A proline in a loop of the target, a PIN domain-containing protein from Cyanobacteriota, is the landmark of this site. Near it lie helices carrying a mix of leucines and polar residues. The binder is a 64-residue minibinder with three helices, and the third makes most of the contacts.

Target sequence: MYLLDTDHLTILERGGQDAQILLARLSNINPNEVVATTIVTYEEQTRGWLSFMAKSRSLEAQVEAYQKLQQHIVNFCSIPVIGFETPAAAIFQNLKKTYPRLGPMDLKIAAIVIANNATLLTRNMSDFSKIKDLKAEDWTINSP

Starting binder: QKTVFKEFEDAAYILPELSLEEFERLLEEFREALIREYGTGDKNAEQNFKFFENILKRMFKLSQ

Folding the sequences together gives this model.
Amino acid sequence: MYLLDTDHLTILERGGQDAQILLARLSNINPNEVVATTIVTYEEQTRGWLSFMAKSRSLEAQVEAYQKLQQHIVNFCSIPVIGFETPAAAIFQNLKKTYPRLGPMDLKIAAIVIANNATLLTRNMSDFSKIKDLKAEDWTINSP
Amino acid sequence: QKTVFKEFEDAAYILPELSLEEFERLLEEFREALIREYGTGDKNAEQNFKFFENILKRMFKLSQ
Repeated sequence: MYLLDTDHLTILERGGQDAQILLARLSNINPNEVVATTIVTYEEQTRGWLSFMAKSRSLEAQVEAYQKLQQHIVNFCSIPVIGFETPAAAIFQNLKKTYPRLGPMDLKIAAIVIANNATLLTRNMSDFSKIKDLKAEDWTINSP
Repeated sequence: QKTVFKEFEDAAYILPELSLEEFERLLEEFREALIREYGTGDKNAEQNFKFFENILKRMFKLSQ
């Protein structure tokens, strides 16, 4: 199971060379492997779109903002979303004690990933590599 | 098994050259290949296909 973070999802949304590299790597995984994201990743992006909408004052800006929110729904309907459930909550409590300097949203993502025995795909290796028992990889670079 | 998902990678390079009709036909061919390779009811393969299909549709729209 591979769980995509916001940065990996954003690269696929934006297109270009980075999206081609990531698509090539994703297309070579075992087809029986689950490719998904987390509910915390959904929350993070949703908060970003709601903030963008709140700043959209003209009717033209509001038309654009609602179109982007609508596309946000489409994007998350095309990928499985893994929940924050009781096993992940227990792991999160333990991670919060062990890594008090890491952000609570990152620790919830890590807890979901660990609870599902998954690999997190993220560019934030500086923070996630500190967490013991977390498998994290950056697939936006040409590296095995 | 890697054939249909490998075809998504190859398709990404030709999207600017396709009409909407040609692109829609290409996606239908990929769906037929998915059914041929995995059958119906392989939930993981179907879900991965849905994800890759959405990526290609987005990339196609951006290439126009």

Both the structures and the effect of each change on binding come from calculation, not from measurement. Each variant is compared with the parent sequence, meaning the best design up to that point.

## Variant 1: N48I

Binder position 48, in helix 3, goes from N to I. The asparagine hydrogen-bonds to the target's loop backbone at P31, E33 and V35. Computed binding goes down, and the model cannot place the binder reliably. Isoleucine has no side-chain hydrogen-bonding group, so it probably leaves that backbone without a partner.

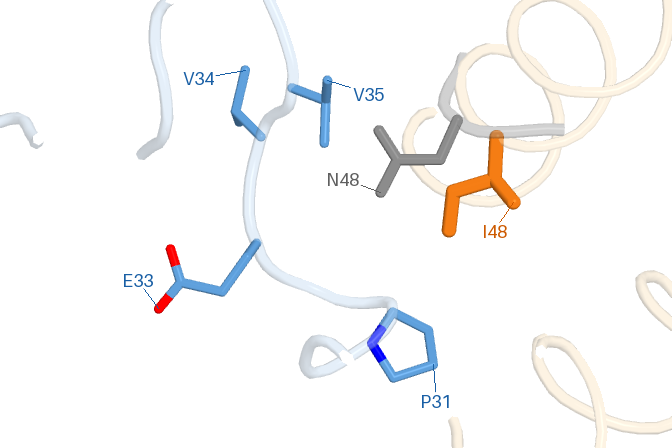
N48I overlaid on the parent's pose, with the old side chain gray, the new one orange, and target P31, E33, V34 and V35 blue. The close-ups each come from a single predicted structure, whose polar contacts are dashed; the discussion ignores those that don't recur across predictions.

## Variant 2: K50N

The change is K to N at position 50 in helix 3, where lysine hydrogen-bonds to the backbone of target C77 and rests against S78. Predicted affinity is about the same, so the parent sequence stays. N50 only grazes S78, binder Q47 loses its bond to the S78 backbone, and binder N48 gains packing against target V35. The lysine's contacts appear dispensable.

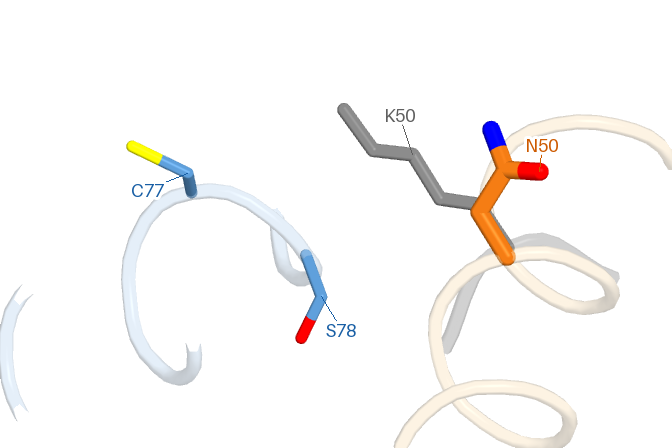
K50N beside target C77 and S78.

## Variant 3: N48E

N to E at position 48 replaces the amide bonded to the backbone of target P31, E33 and V35. The calculation disfavors it, and no dependable bound structure emerges. Glutamate is polar, but like isoleucine it cannot donate a side-chain hydrogen bond to a backbone carbonyl, which may be their shared problem.

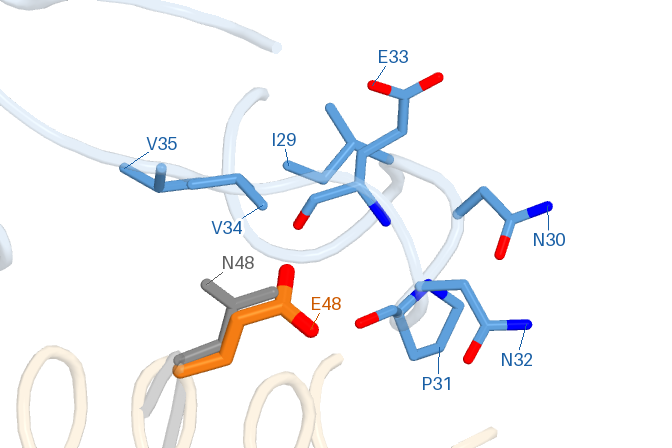
N48E overlaid on the parent's pose, along target residues I29 to V35.

## Variant 4: Q1N

Q to N at position 1 shortens a residue at the binder's tip that has no lasting contact with the target. Computed binding is essentially unchanged, and Q1 is retained. N1 makes no steady contact either. Binder F5 slips off target S27, with no evident cost.

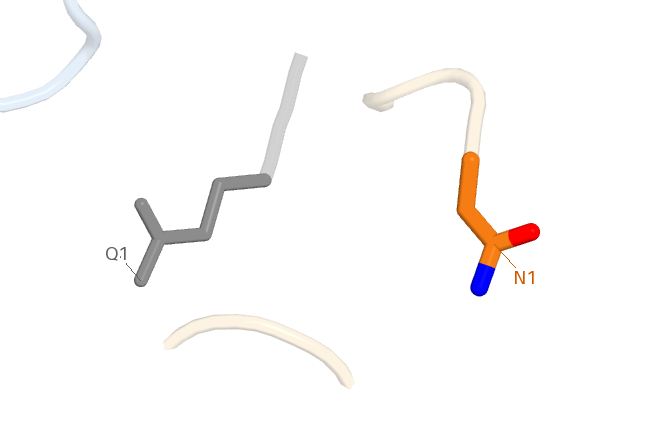
Q1N with the parent overlaid on the variant's pose and no target residue near enough to draw.

## Variant 5: F5N

In helix 1, F to N at position 5 removes a ring lying against target S27 and P31. Predicted affinity is lower. The binding geometry becomes uncertain, but a small polar amide is plausibly a poor substitute for a broad nonpolar surface here.

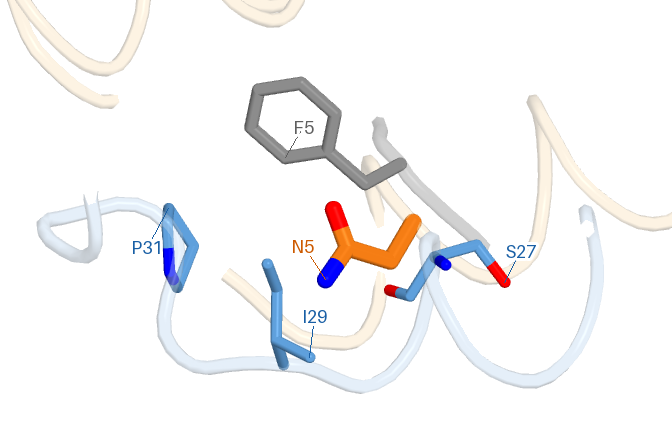
F5N overlaid on the parent's pose, near target S27, I29 and P31.

## Variant 6: N48L

N to L at position 48 puts a nonpolar side chain of similar shape where the amide bonds to the target's loop backbone. Computed binding drops, with no trustworthy placement of the binder. Isoleucine, glutamate and leucine all lack asparagine's side-chain NH2, which suggests that the loop needs a hydrogen-bond donor.

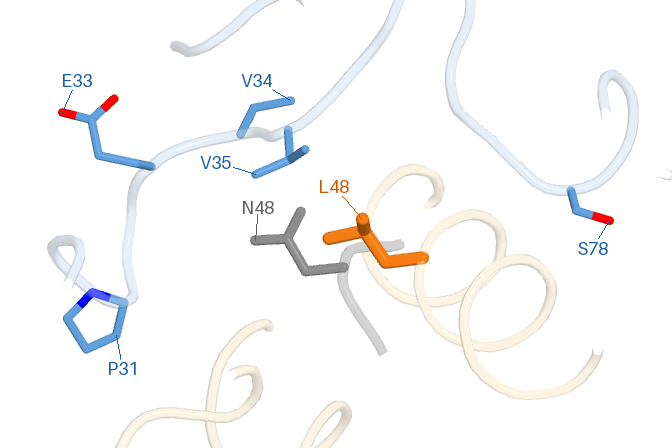
N48L with target P31, E33, V34, V35 and S78.

## Variant 7: K6Q

This variant has K to Q at position 6 in helix 1, where lysine just brushes target S27. It is favored by the calculation and becomes the parent sequence. Q6 settles against S27 and hydrogen-bonds to target N28, while binder E9 gains contact with target L23 and binder F5 leaves P31. The shorter, neutral amide seems better matched to this polar end of the target helix.

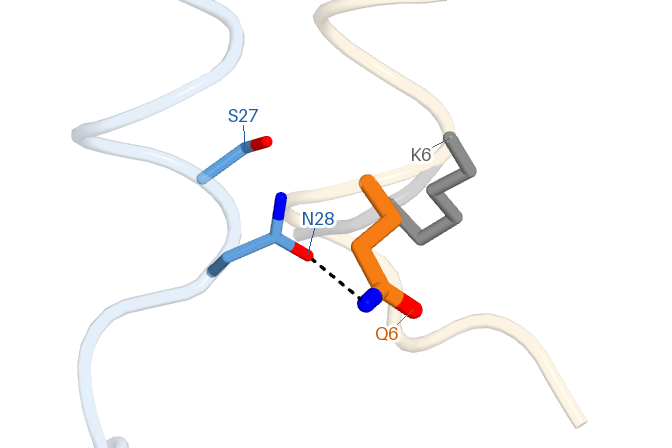
K6Q next to target S27 and N28.

## Variant 8: R58N

R to N at position 58 in helix 3 replaces an arginine that forms a salt bridge with target E13 and leans on Q71. Computed binding goes up, and N58 is carried forward. It hydrogen-bonds to the E13 backbone, although binder N48 loses its bond to target V35. Exposed salt bridges are often worth little, and a short side chain may cost less to hold in place.

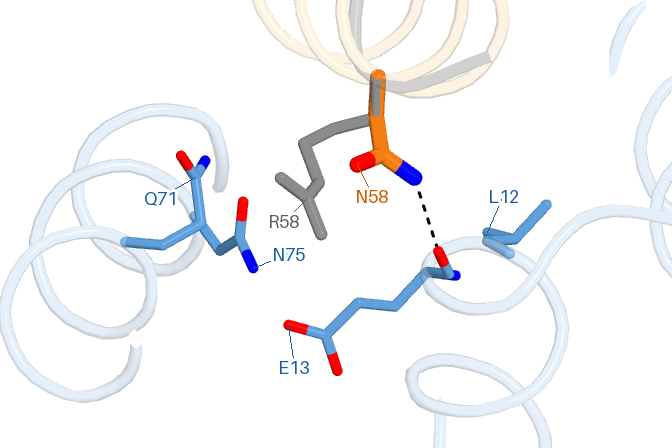
R58N among target L12, E13, Q71 and N75.

## Variant 9: F51V

Next is F to V at position 51 in helix 3. The ring sits among target L4, L12, V35 and I79, and the residue's backbone hydrogen-bonds to that of S78. Predicted affinity is much lower. V51 only skims target V35, S78 and P80, and binder Q6, E9 and K50 also lose contacts. Valine is hydrophobic but probably too short to fill the pocket.

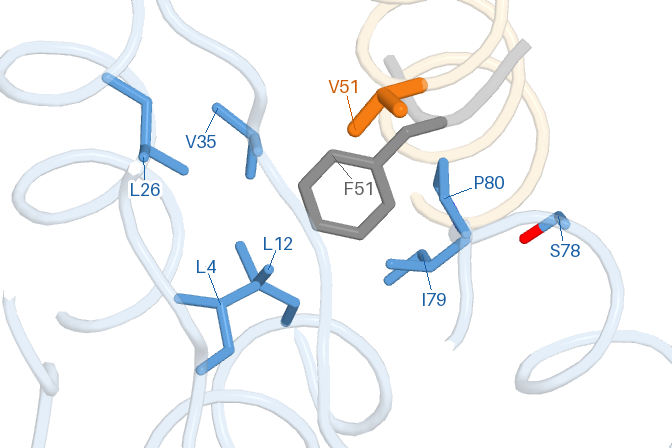
F51V with target L4, L12, V35, S78, I79 and P80.

## Variant 10: F51S

F to S at position 51 trades the ring in that same hydrophobic pocket for a small hydroxyl side chain. The calculation strongly disfavors it and settles on no clear complex. Serine would presumably leave the pocket emptier still than valine does.

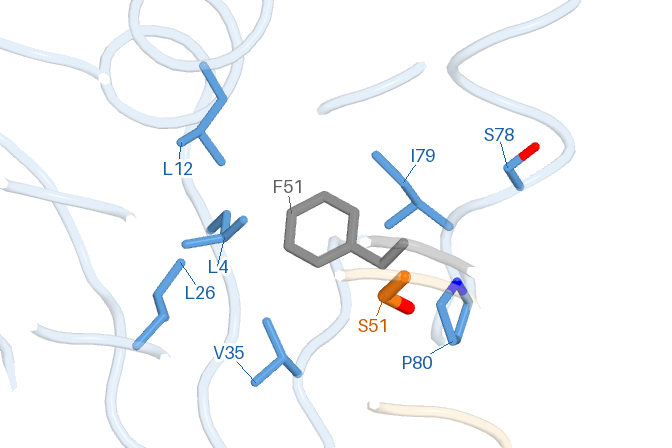
F51S with target residues including L4, L12, L26, V35 and I79.

## Variant 11: N44W

Early in helix 3, N to W at position 44 replaces a residue that touches target N32 and hydrogen-bonds to its backbone. Computed binding falls sharply, and the binder's position is left unresolved. The bulky indole may crowd the loop as well as forfeit the bond, but this variant cannot separate those effects.

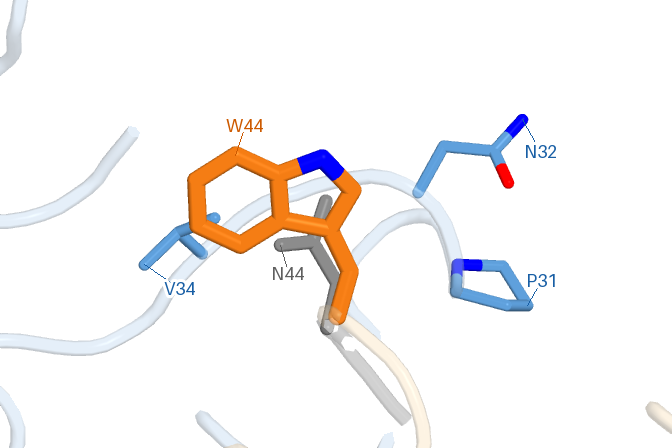
N44W beside target P31, N32 and V34.

## Variant 12: F52D

The change is F to D at position 52 in helix 3, whose ring covers target L23, L26 and S27. Predicted affinity is far lower, with no reliable complex to inspect. Aspartate likely gives up the nonpolar packing while placing a charge against leucines, which cannot make up for the water it would shed.

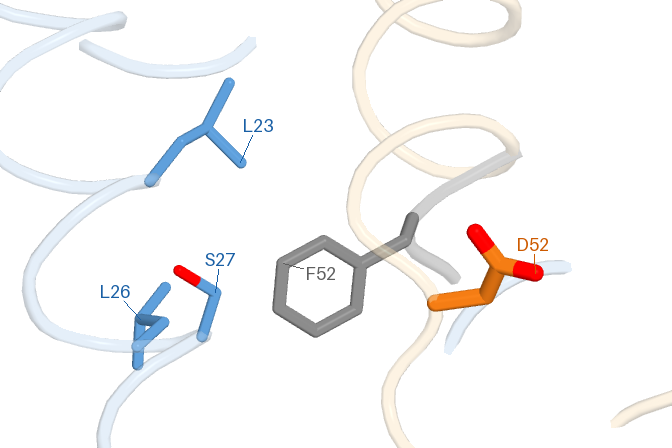
F52D facing target L23, L26 and S27.

## Variant 13: F51Q

F to Q at position 51 puts a flexible amide in place of the ring held by target L4, L12, V35 and I79. Computed binding goes down steeply, and no convincing bound arrangement appears. Glutamine reaches farther than valine or serine but is polar. Together, the three suggest that this pocket needs both bulk and hydrophobicity.

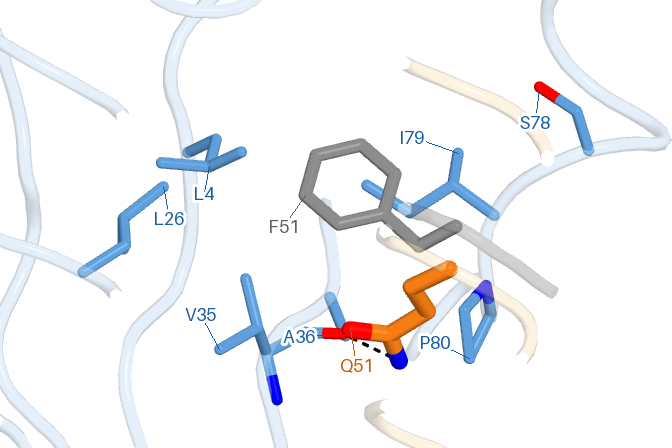
F51Q with target residues including L4, L26, V35 and I79.

## Variant 14: Q47R

Here the change is Q to R at position 47 in helix 3. Glutamine lies against target P80 and hydrogen-bonds to the S78 backbone. The variant is disfavored by the calculation. R47 keeps the P80 contact but not the bond. That bond also vanishes in K50N with no net penalty, so arginine's size or charge may matter more.

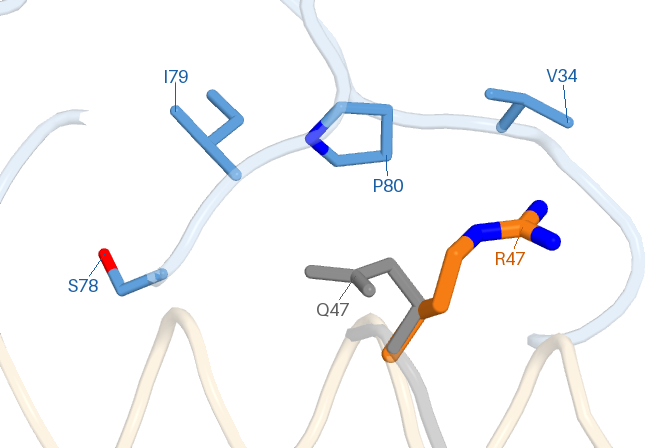
Q47R near target V34, S78, I79 and P80.

## Variant 15: Y13L

Y to L at position 13 in helix 1 removes a ring resting on target Q20. Predicted affinity holds roughly level, and the parent sequence keeps Y13. L13 hardly reaches Q20, and binder Q6, E9 and N58 lose contacts with target S27, L23 and E13, respectively. The contacts do not explain why this costs so little.

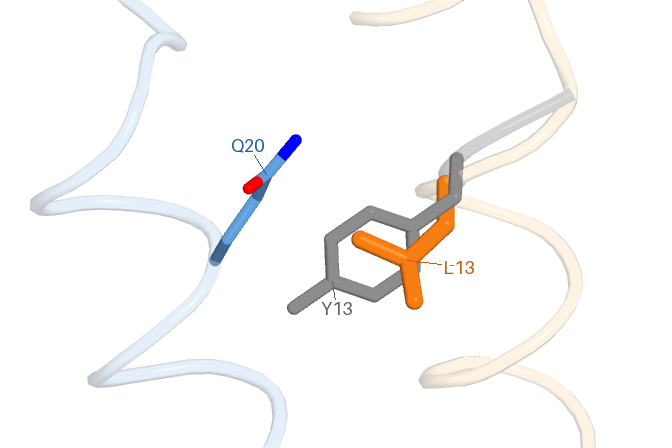
Y13L beside target Q20.

## Variant 16: F8M

F to M at position 8 alters a helix 1 residue with no persistent target contact. Predicted affinity is higher, and M8 joins the parent sequence. Methionine has no steady target contact either, but binder E9 now meets target S27 and binder F51 reaches target L9. The effect looks indirect, perhaps from a flexible side chain letting the binder's helices settle differently.

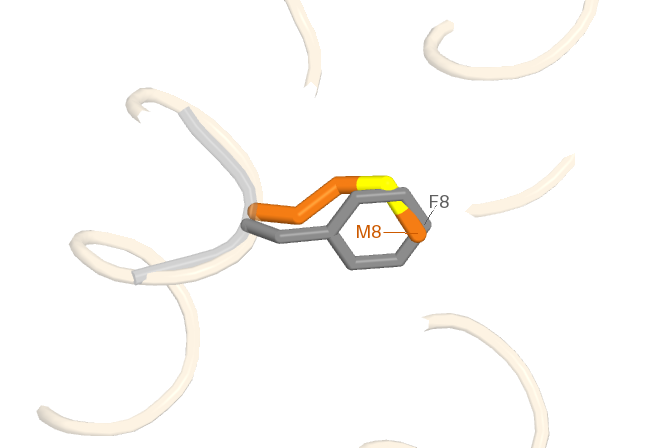
F8M, with no target residue close enough to be shown.

## Variant 17: E9A

E to A at position 9 in helix 1 trims a glutamate lying across target L23, A24 and S27. Computed binding rises by a large margin, and the change is kept. A9 still contacts L23 and A24. The backbone of binder A12 now hydrogen-bonds to target Q20, binder N44 meets V34, and binder N48 regains its bond to V35, while binder M59 leaves target L23. Removing a charge from a largely nonpolar patch probably helps, and the smaller side chain may allow a closer fit.

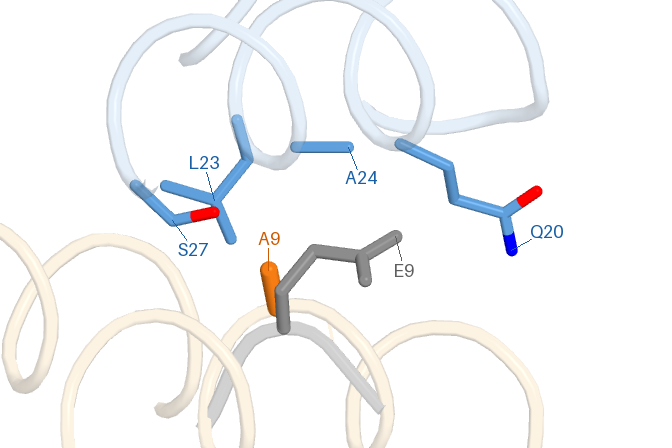
E9A with target Q20, L23, A24 and S27.

## What the predictions favor

The best design combines K6Q, F8M, E9A and R58N. Its predicted affinity is far higher than that of the starting binder, and its interface is modelled with confidence.

Final binder: QKTVFQEMADAAYILPELSLEEFERLLEEFREALIREYGTGDKNAEQNFKFFENILKNMFKLSQ

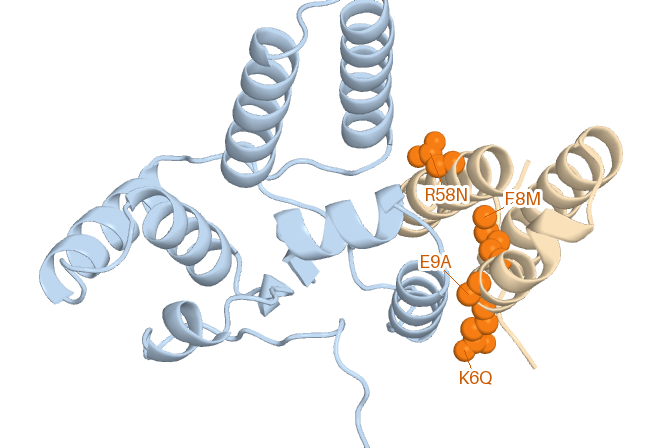
The whole final complex, with the target pale blue, the binder pale orange, and side chains that differ from the start as orange spheres.

The predictions favor a large hydrophobic center on helix 3. Binder F51 fills the pocket of target L4, L9, L12, V35 and I79, and binder F52 covers target L23, L26 and S27. Binder I55, which is never varied, adds packing on target L12 and L23.

Around that center, the calculation prefers neutral amides. Binder N44 and N48 hydrogen-bond to the loop backbone just past target P31, binder Q6 bonds to target N28, and binder Q47 lies against target P80. In the final model, binder N58 bonds to target Q71 and N75. On helix 1, the favored residues are phenylalanine at position 5, a small uncharged alanine at 9 and, apparently indirectly, methionine at 8. Positions 1, 13 and 50 each tolerate the one substitution tried.

The changes to avoid, by these predictions, are a smaller or polar residue at binder position 51, an acid at 9 or 52, a small polar residue at 5, loss of the amide at 48, a bulky ring at 44, and arginine at 47 or 58.